Side-chain changes in a minibinder against a DUF2835 family protein

The starting design is a minibinder of 90 residues, with an N-terminal loop followed by two helices. Its target is a DUF2835 family protein from Gammaproteobacteria, against which it has no reliably predicted placement. Every structure and every judgement of binding here comes from computation, and none from measurement.

Target sequence: MPSIDVIIELSAAQCRAHYAGSVDHVYARSVDGRRVLLPAQALRRVVTRDGVHGVYRLSYDATGRFESLQRLSDSVR

Starting binder sequence: SNYENYVYVEIPPGSQPPEVEKTMNEIADLSEKLQERLIKVYGIDYYLKYEKPKKGVAYLKRKKRKLKKEIKKLEKKIKKAFKKLAKLLQ

Predicted starting complex, target first:
Amino acid sequence: MPSIDVIIELSAAQCRAHYAGSVDHVYARSVDGRRVLLPAQALRRVVTRDGVHGVYRLSYDATGRFESLQRLSDSVR
Amino acid sequence: SNYENYVYVEIPPGSQPPEVEKTMNEIADLSEKLQERLIKVYGIDYYLKYEKPKKGVAYLKRKKRKLKKEIKKLEKKIKKAFKKLAKLLQ
Repeated sequence: MPSIDVIIELSAAQCRAHYAGSVDHVYARSVDGRRVLLPAQALRRVVTRDGVHGVYRLSYDATGRFESLQRLSDSVR
Repeated sequence: SNYENYVYVEIPPGSQPPEVEKTMNEIADLSEKLQERLIKVYGIDYYLKYEKPKKGVAYLKRKKRKLKKEIKKLEKKIKKAFKKLAKLLQ
């Protein structure tokens, strides 16, 4: 399954504005510098009271459909 | 076509038809500009709420209104660009 590790730094209020607003995607940079657009709804999977901060593994299928978003600080290194 | 559920990753130059690549780059550029403005609006809201300034409030509220207008324009452009991309990929 394809995946890419992205850096996200958004407050909880910014996350709510994204997935409550009319814009369907969030812009982020991968750790290797590539530009990435991910579904704003994916933020719901990882948001905490402090928002979304850190490095996240973004997984998608072969056609590009979103599958999962997982915080790497919460996974085995 | 439910484009809002898709992940888009920067592609190598020349790996897609030119119009697809151009449209994907436009969406990324517009999305970056949108996020910059959202951060600024949040900053103004935070400052007004917690610093409670006695001077400059009217200026900051005017700046926020201008940023919100820019945000709406960017959202419209992004939606239009995604519709264009969806047609190109069919």

Each trial alters the baseline, the best-ranked binder up to that point, and is compared with it. Changes are always made in the binder.

Trial 1 combines E4→D and Y6→D, under which the interface is predicted to become neither stronger nor weaker. Both lie in the N-terminal loop, where one shortens an acidic side chain and the other replaces an aromatic ring with a further negative charge. Neither design can be placed reliably on the target, so there are no contacts to compare.

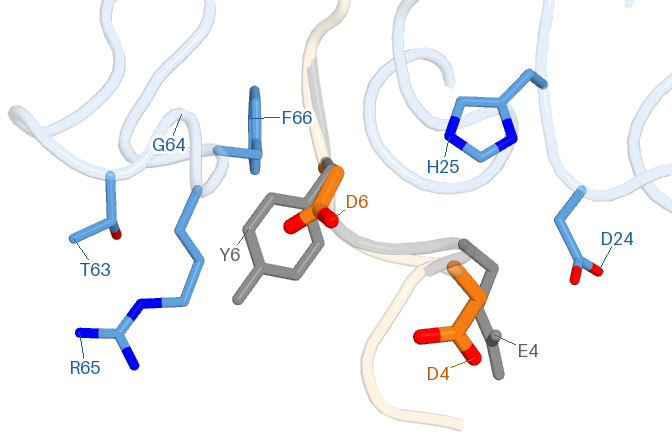
Y6→D and E4→D with target D24, H25, T63, G64, R65 and F66, showing old side chains in gray, new ones in orange and target residues in blue. Dashes in these pictures mark polar contacts in a single prediction; a bond that most other predictions lack is treated as absent in the text.

In the D29→Y variant of trial 2, modelled binding is about as strong as in the baseline. A small acid in the first helix gives way to a ring with more surface to bury, but the binder's position remains uncertain.

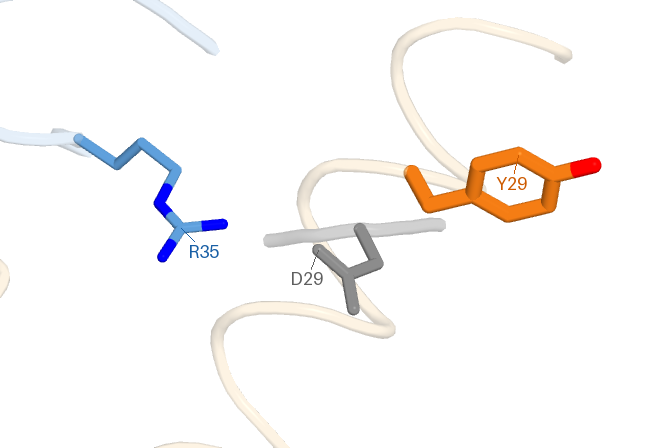
D29→Y with target R35.

The predicted outcome for E32→W in trial 3 is essentially a tie. This puts a still larger ring in place of an acid one turn further along the same helix, again without yielding a defined interface.

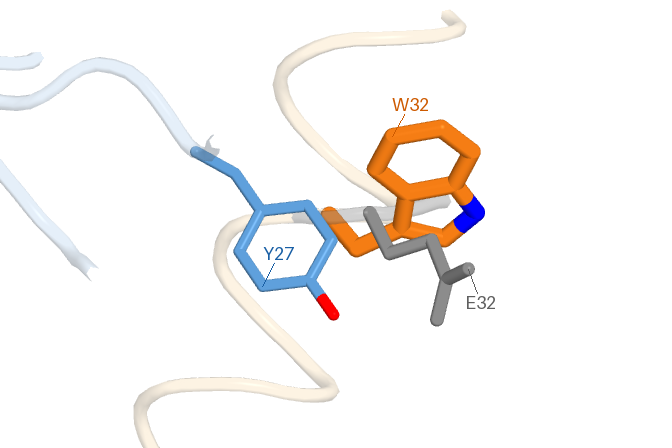
E32→W with target Y27.

Under Q35→M, in trial 4, the interface is expected to stay much as it is. Methionine has roughly the reach of glutamine but lacks its hydrogen-bonding amide. No dependable contacts can be assigned to either residue at this site in the first helix.

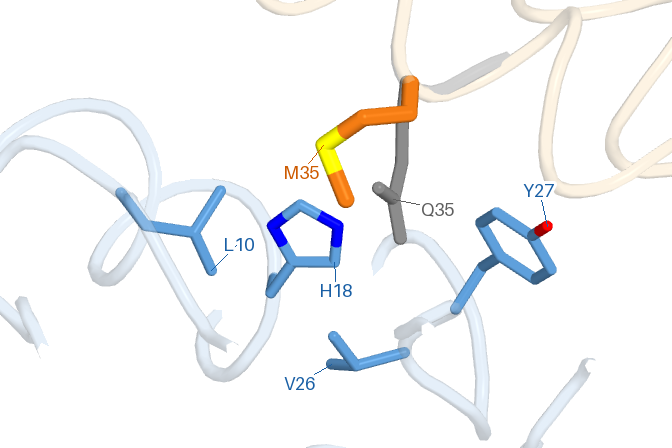
Q35→M with target L10, H18, V26 and Y27.

In the variant of trial 5, carrying E4→Y and E32→L, computed binding is level with the baseline. The loop and the first helix each trade a negative charge for a more hydrophobic side chain, yet the arrangement of the two proteins stays unresolved.

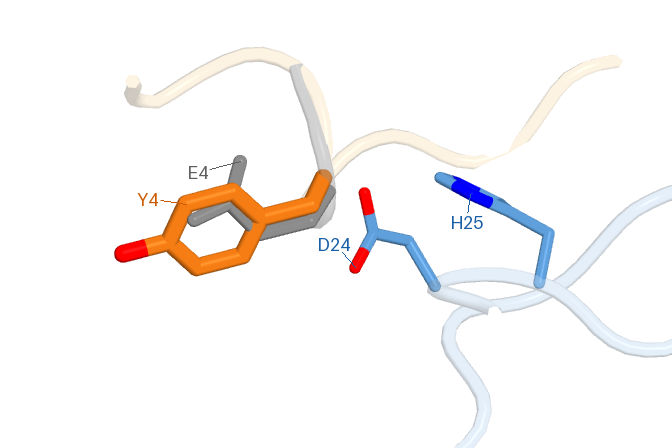
E4→Y with target D24 and H25.

The predicted result of K79→E in trial 6 is neither a gain nor a loss. The change reverses a charge in the lysine-rich second helix, and no partner on the target can be identified before or after.

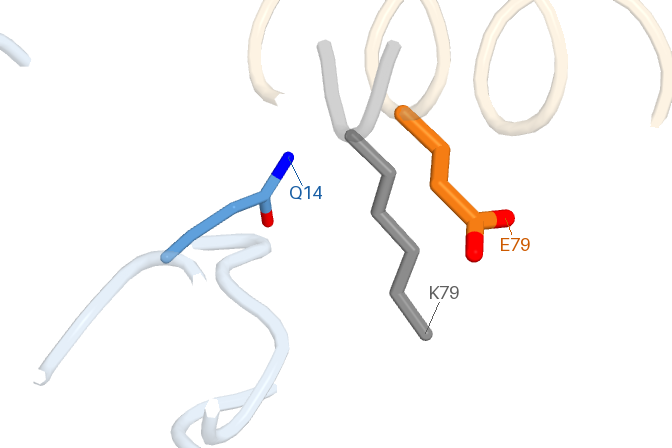
K79→E with target Q14, the old binder superimposed on the new pose.

Trial 7 introduces Y8→V and V9→W, under which the interface is predicted to become weaker. The loop loses a ring at one position and acquires a larger one at the next. Shifting bulk in this way may suit the target poorly, but there are no trustworthy contacts to show it, and the two effects cannot be separated.

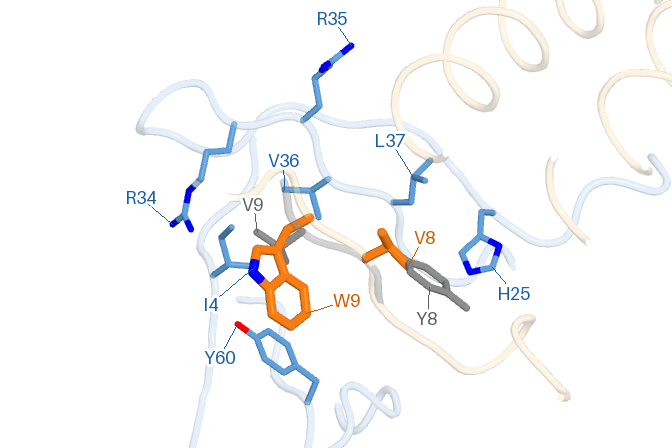
V9→W and Y8→V with target I4, H25, R34, R35, V36, L37 and Y60.

In the V7→I variant of trial 8, expected binding matches the baseline. The loop residue grows by one carbon while staying branched and hydrophobic, a conservative step that leaves the placement in doubt.

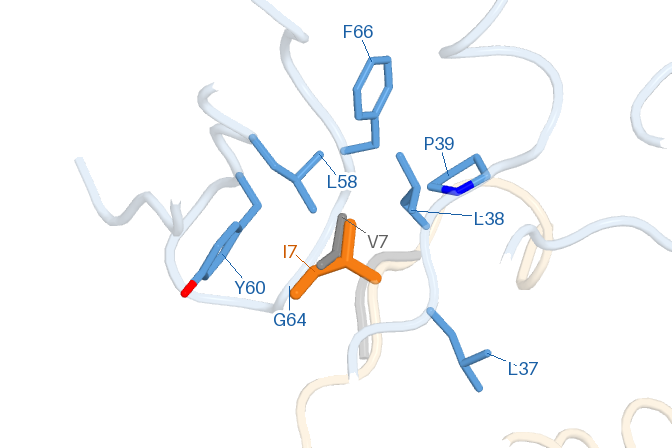
V7→I with target L37, L38, P39, L58, Y60, G64 and F66.

The computed outcome for K79→L in trial 9 is a draw. Whereas the lysine has no assignable contacts, the leucine just grazes target S22. So marginal a contact with a small polar residue probably offers a hydrophobic side chain little, and the starting design remains the baseline.

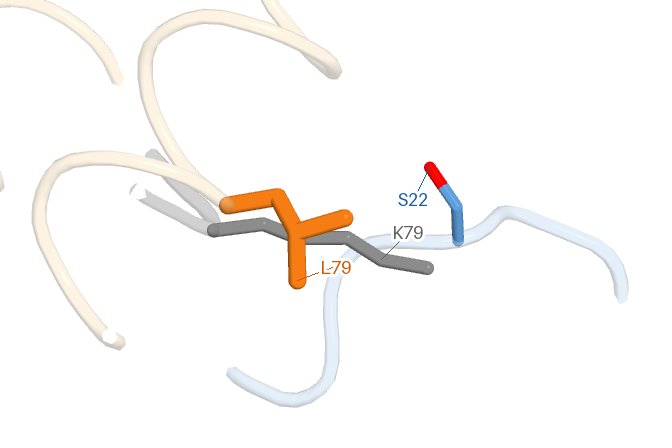
K79→L with target S22.

Under E10→D and S31→A, in trial 10, the modelled interface neither strengthens nor weakens appreciably. One change shortens an acid in the loop and the other removes a hydroxyl from the first helix. No clear binding geometry emerges.

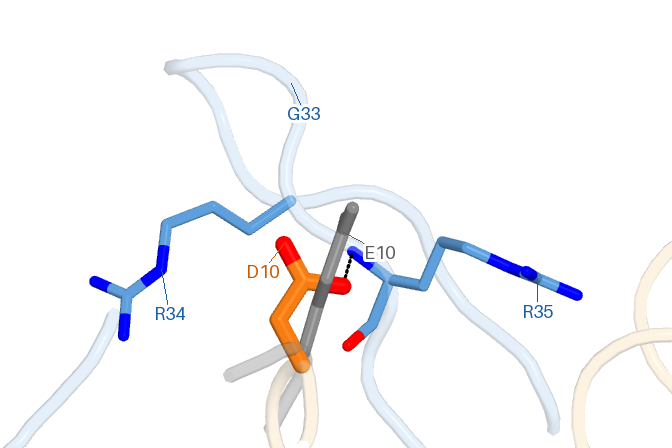
E10→D with target G33, R34 and R35.

In the variant of trial 11, with E4→A and E75→K, predicted binding is far stronger than in the baseline. The binder now takes a defined position, with A4 in its loop resting against target D24 and K75 in its second helix lightly brushing target G21, S22 and V23. A glutamate at position 4 would plausibly be repelled by target D24, a conflict that alanine avoids. However, removing that charge in trial 5, with tyrosine and alongside E32→L, brings no gain, and the charge reversal at position 75 may also matter. The credit therefore belongs to the pair, and both changes enter the baseline.

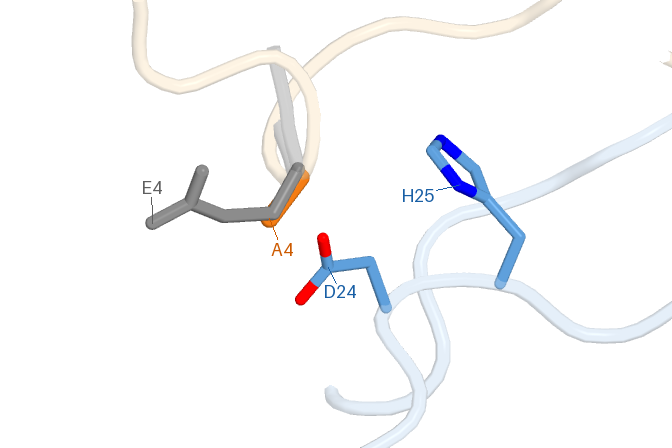
E4→A with target D24 and H25.

The predicted outcome for V7→F in trial 12, against this new baseline, is a large loss. Binder V7 nestles against target L58, Y60 and F66, while its backbone forms a hydrogen bond with that of target G64. With phenylalanine, the binder can no longer be placed with confidence. The likely reason is that the ring is too large for this hydrophobic site and pushes the loop away from its backbone partner.

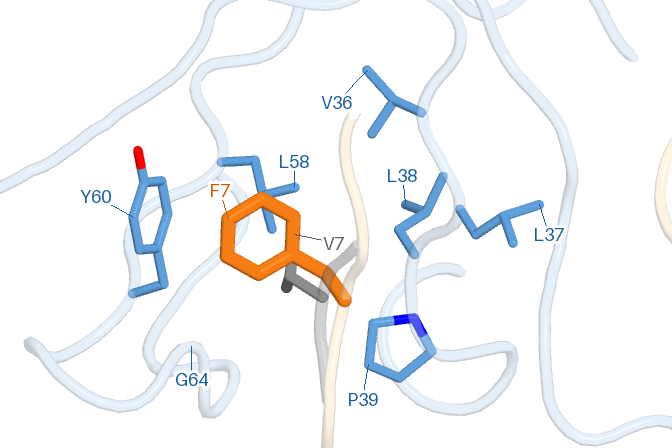
V7→F with target V36, L37, L38, P39, L58, Y60 and G64.

Under A4→W, in trial 13, the interface is expected to become much weaker. Tryptophan lies against target D24 as alanine does, and binder Y3 even gains a hydrogen bond to D24 and packing against target D24 and H25. These contacts do not explain the loss, although a bulky ring may be hard to accommodate beside this polar stretch of the target.

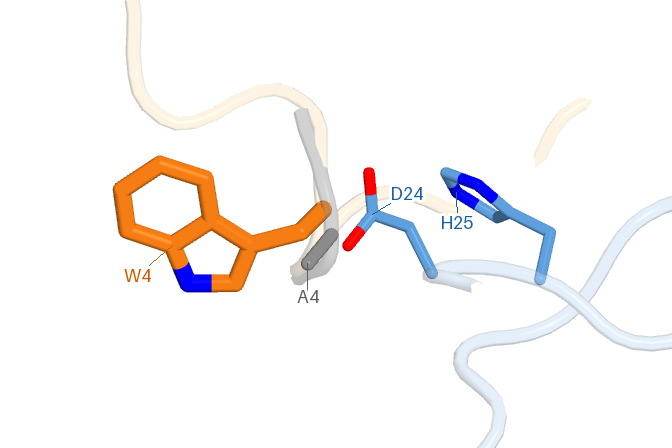
A4→W with target D24 and H25.

In the Y6→Q variant of trial 14, modelled binding is far weaker than in the baseline. The tyrosine lies along the target loop formed by T63, G64 and R65, and its backbone hydrogen-bonds to target H25. Glutamine keeps that bond and adds one to the backbone of target T63, but gives up the packing. A further hydrogen bond appears between binder Y42 and target R16. The new polar contacts seem a poor substitute for the broad surface of the ring.

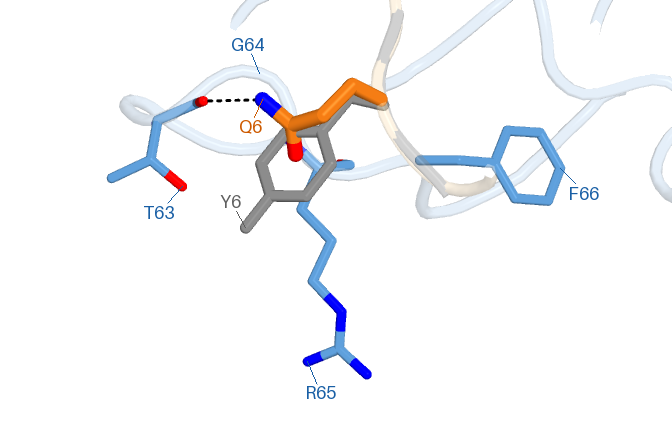
Y6→Q with target T63, G64, R65 and F66.

The computed result of A4→F with Q35→D in trial 15 is a heavy loss. In the baseline, binder A4 meets target D24, while binder Q35 packs against target H18 and Y27 and hydrogen-bonds to H18 and the backbone of Y27. The variant has no reliable placement. Aspartate is shorter than glutamine and lacks its hydrogen-bond donor, and phenylalanine recalls the ring of trial 13, so either change or both could be responsible.

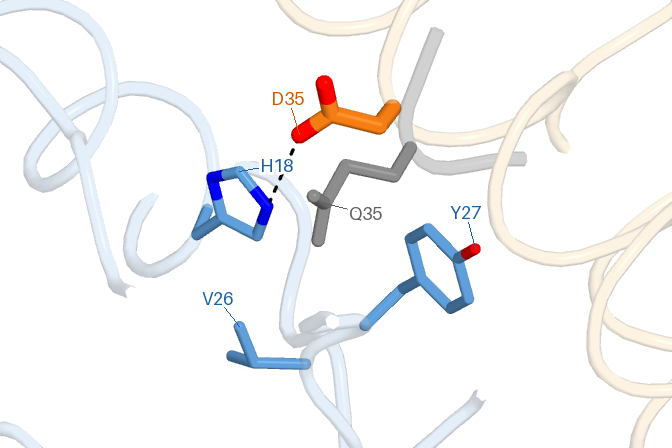
Q35→D with target H18, V26 and Y27.

Under L38→Q, in trial 16, the predicted interface weakens sharply. Leucine reaches from the first helix to target H18 and V23, whereas glutamine retains only V23. Binder F82 also loses its contact with target H25, although binder Y3 gains packing against target D24 and H25 and a hydrogen bond to D24. This patch appears to need a nonpolar side chain, perhaps because an amide is costly to bury without a hydrogen-bonding partner.

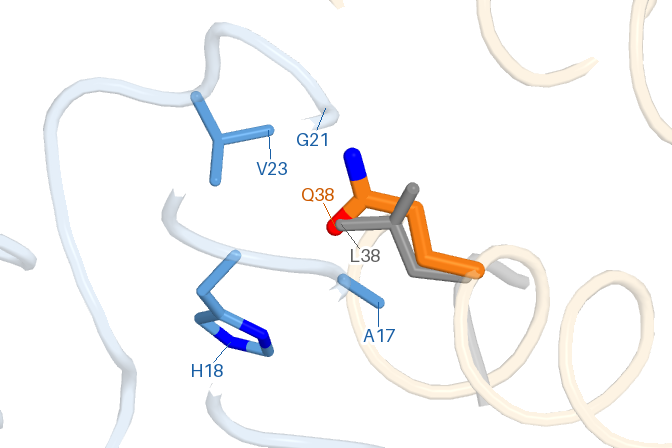
L38→Q with target A17, H18, G21 and V23.

In the Y42→A variant of trial 17, computed binding is far stronger than in the baseline. Tyrosine at this position in the first helix contacts target A13, while the much smaller alanine contacts both A13 and Q14. This suggests that the ring holds the binder and target helices apart and that a methyl group lets them fit more closely. Binder E10 loses its packing against target R34, at no evident net cost. Y42→A is carried forward.

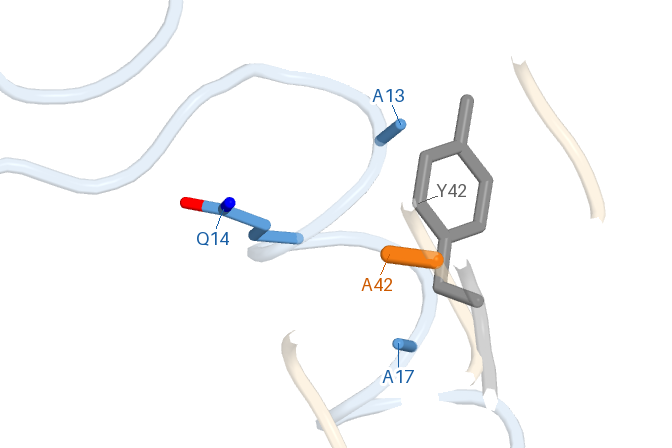
Y42→A with target A13, Q14 and A17.

The predicted outcome for A28→F in trial 18 is a gain. Alanine, also in the first helix, reaches only target R35, whereas phenylalanine spreads over target Y27, R35, V36 and L37. The ring probably fills open space above these strands and covers their nonpolar surface. The binder's loop adjusts as well, with V9 exchanging contact with target Y60 for target R34, and E10 losing a backbone hydrogen bond to R34. A28→F joins the baseline.

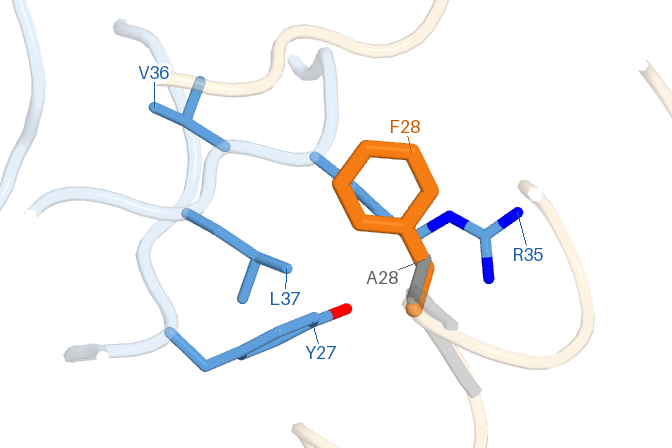
A28→F with target Y27, R35, V36 and L37.

Under A4→K, in trial 19, the interface is expected to become neither stronger nor weaker. Lysine keeps the contact with target D24 and adds a salt bridge to it, whose benefit may be offset by the cost of desolvating and ordering a flexible charged chain. The position can evidently hold a residue longer than alanine, but the baseline keeps A4.

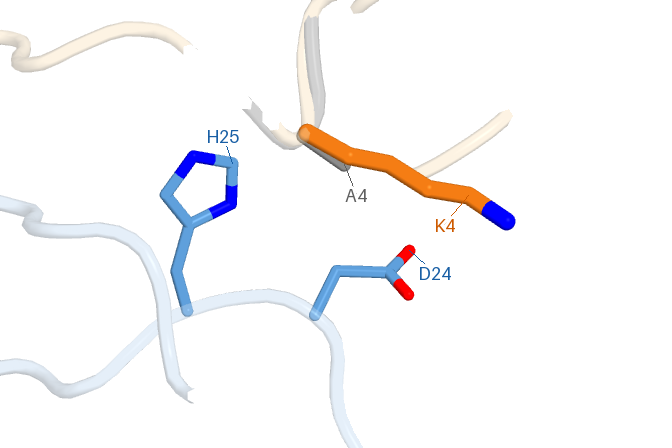
A4→K with target D24 and H25.

The best design overall is that of trial 18, which carries E4→A, A28→F, Y42→A and E75→K. It ranks far above the start in predicted binding, and its interface is modelled with confidence.

Final binder sequence: SNYANYVYVEIPPGSQPPEVEKTMNEIFDLSEKLQERLIKVAGIDYYLKYEKPKKGVAYLKRKKRKLKKEIKKLKKKIKKAFKKLAKLLQ

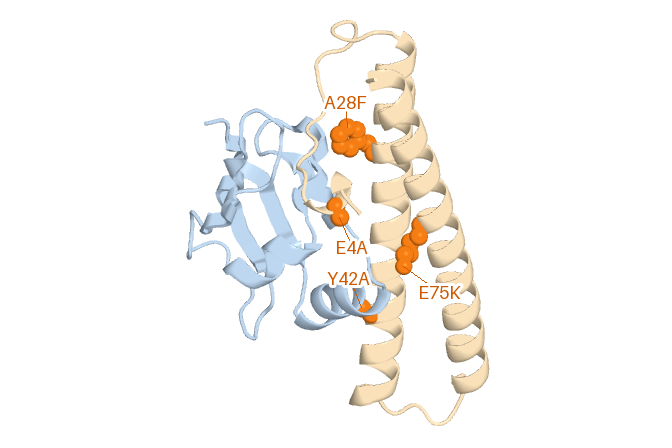
The whole final complex, with the target in pale blue, the binder in pale orange and the side chains that differ from the start as orange spheres.

The predictions favor a binder that engages this target mainly through its N-terminal loop and first helix. In the loop, binder N5, V7, Y8 and E10 pair their backbones with those of target F66, G64, L37 and R35, respectively. The preferred side chains are an aromatic ring at position 6, along target T63 to R65, and a compact hydrophobic group at position 7, against target L58, Y60 and F66. At position 4, beside target D24, alanine and lysine serve about equally well.

Along the first helix, the predictions favor an aromatic ring at position 28 over the target's strands, leucine at 38 against target H18 and V23, and a small residue at 42 facing target A13 and Q14. Binder Q35 supplies hydrogen bonds to target H18 and Y27, and K75 in the second helix bonds to the backbone of target G21, although no trial isolates a benefit from either. Binder E10 and D29 form salt bridges with target R35, whose worth is likewise unestablished. The choices to avoid, on these predictions, are bulky rings at positions 4, 7 and 42, and a polar amide in place of the packing side chains at positions 6 and 38.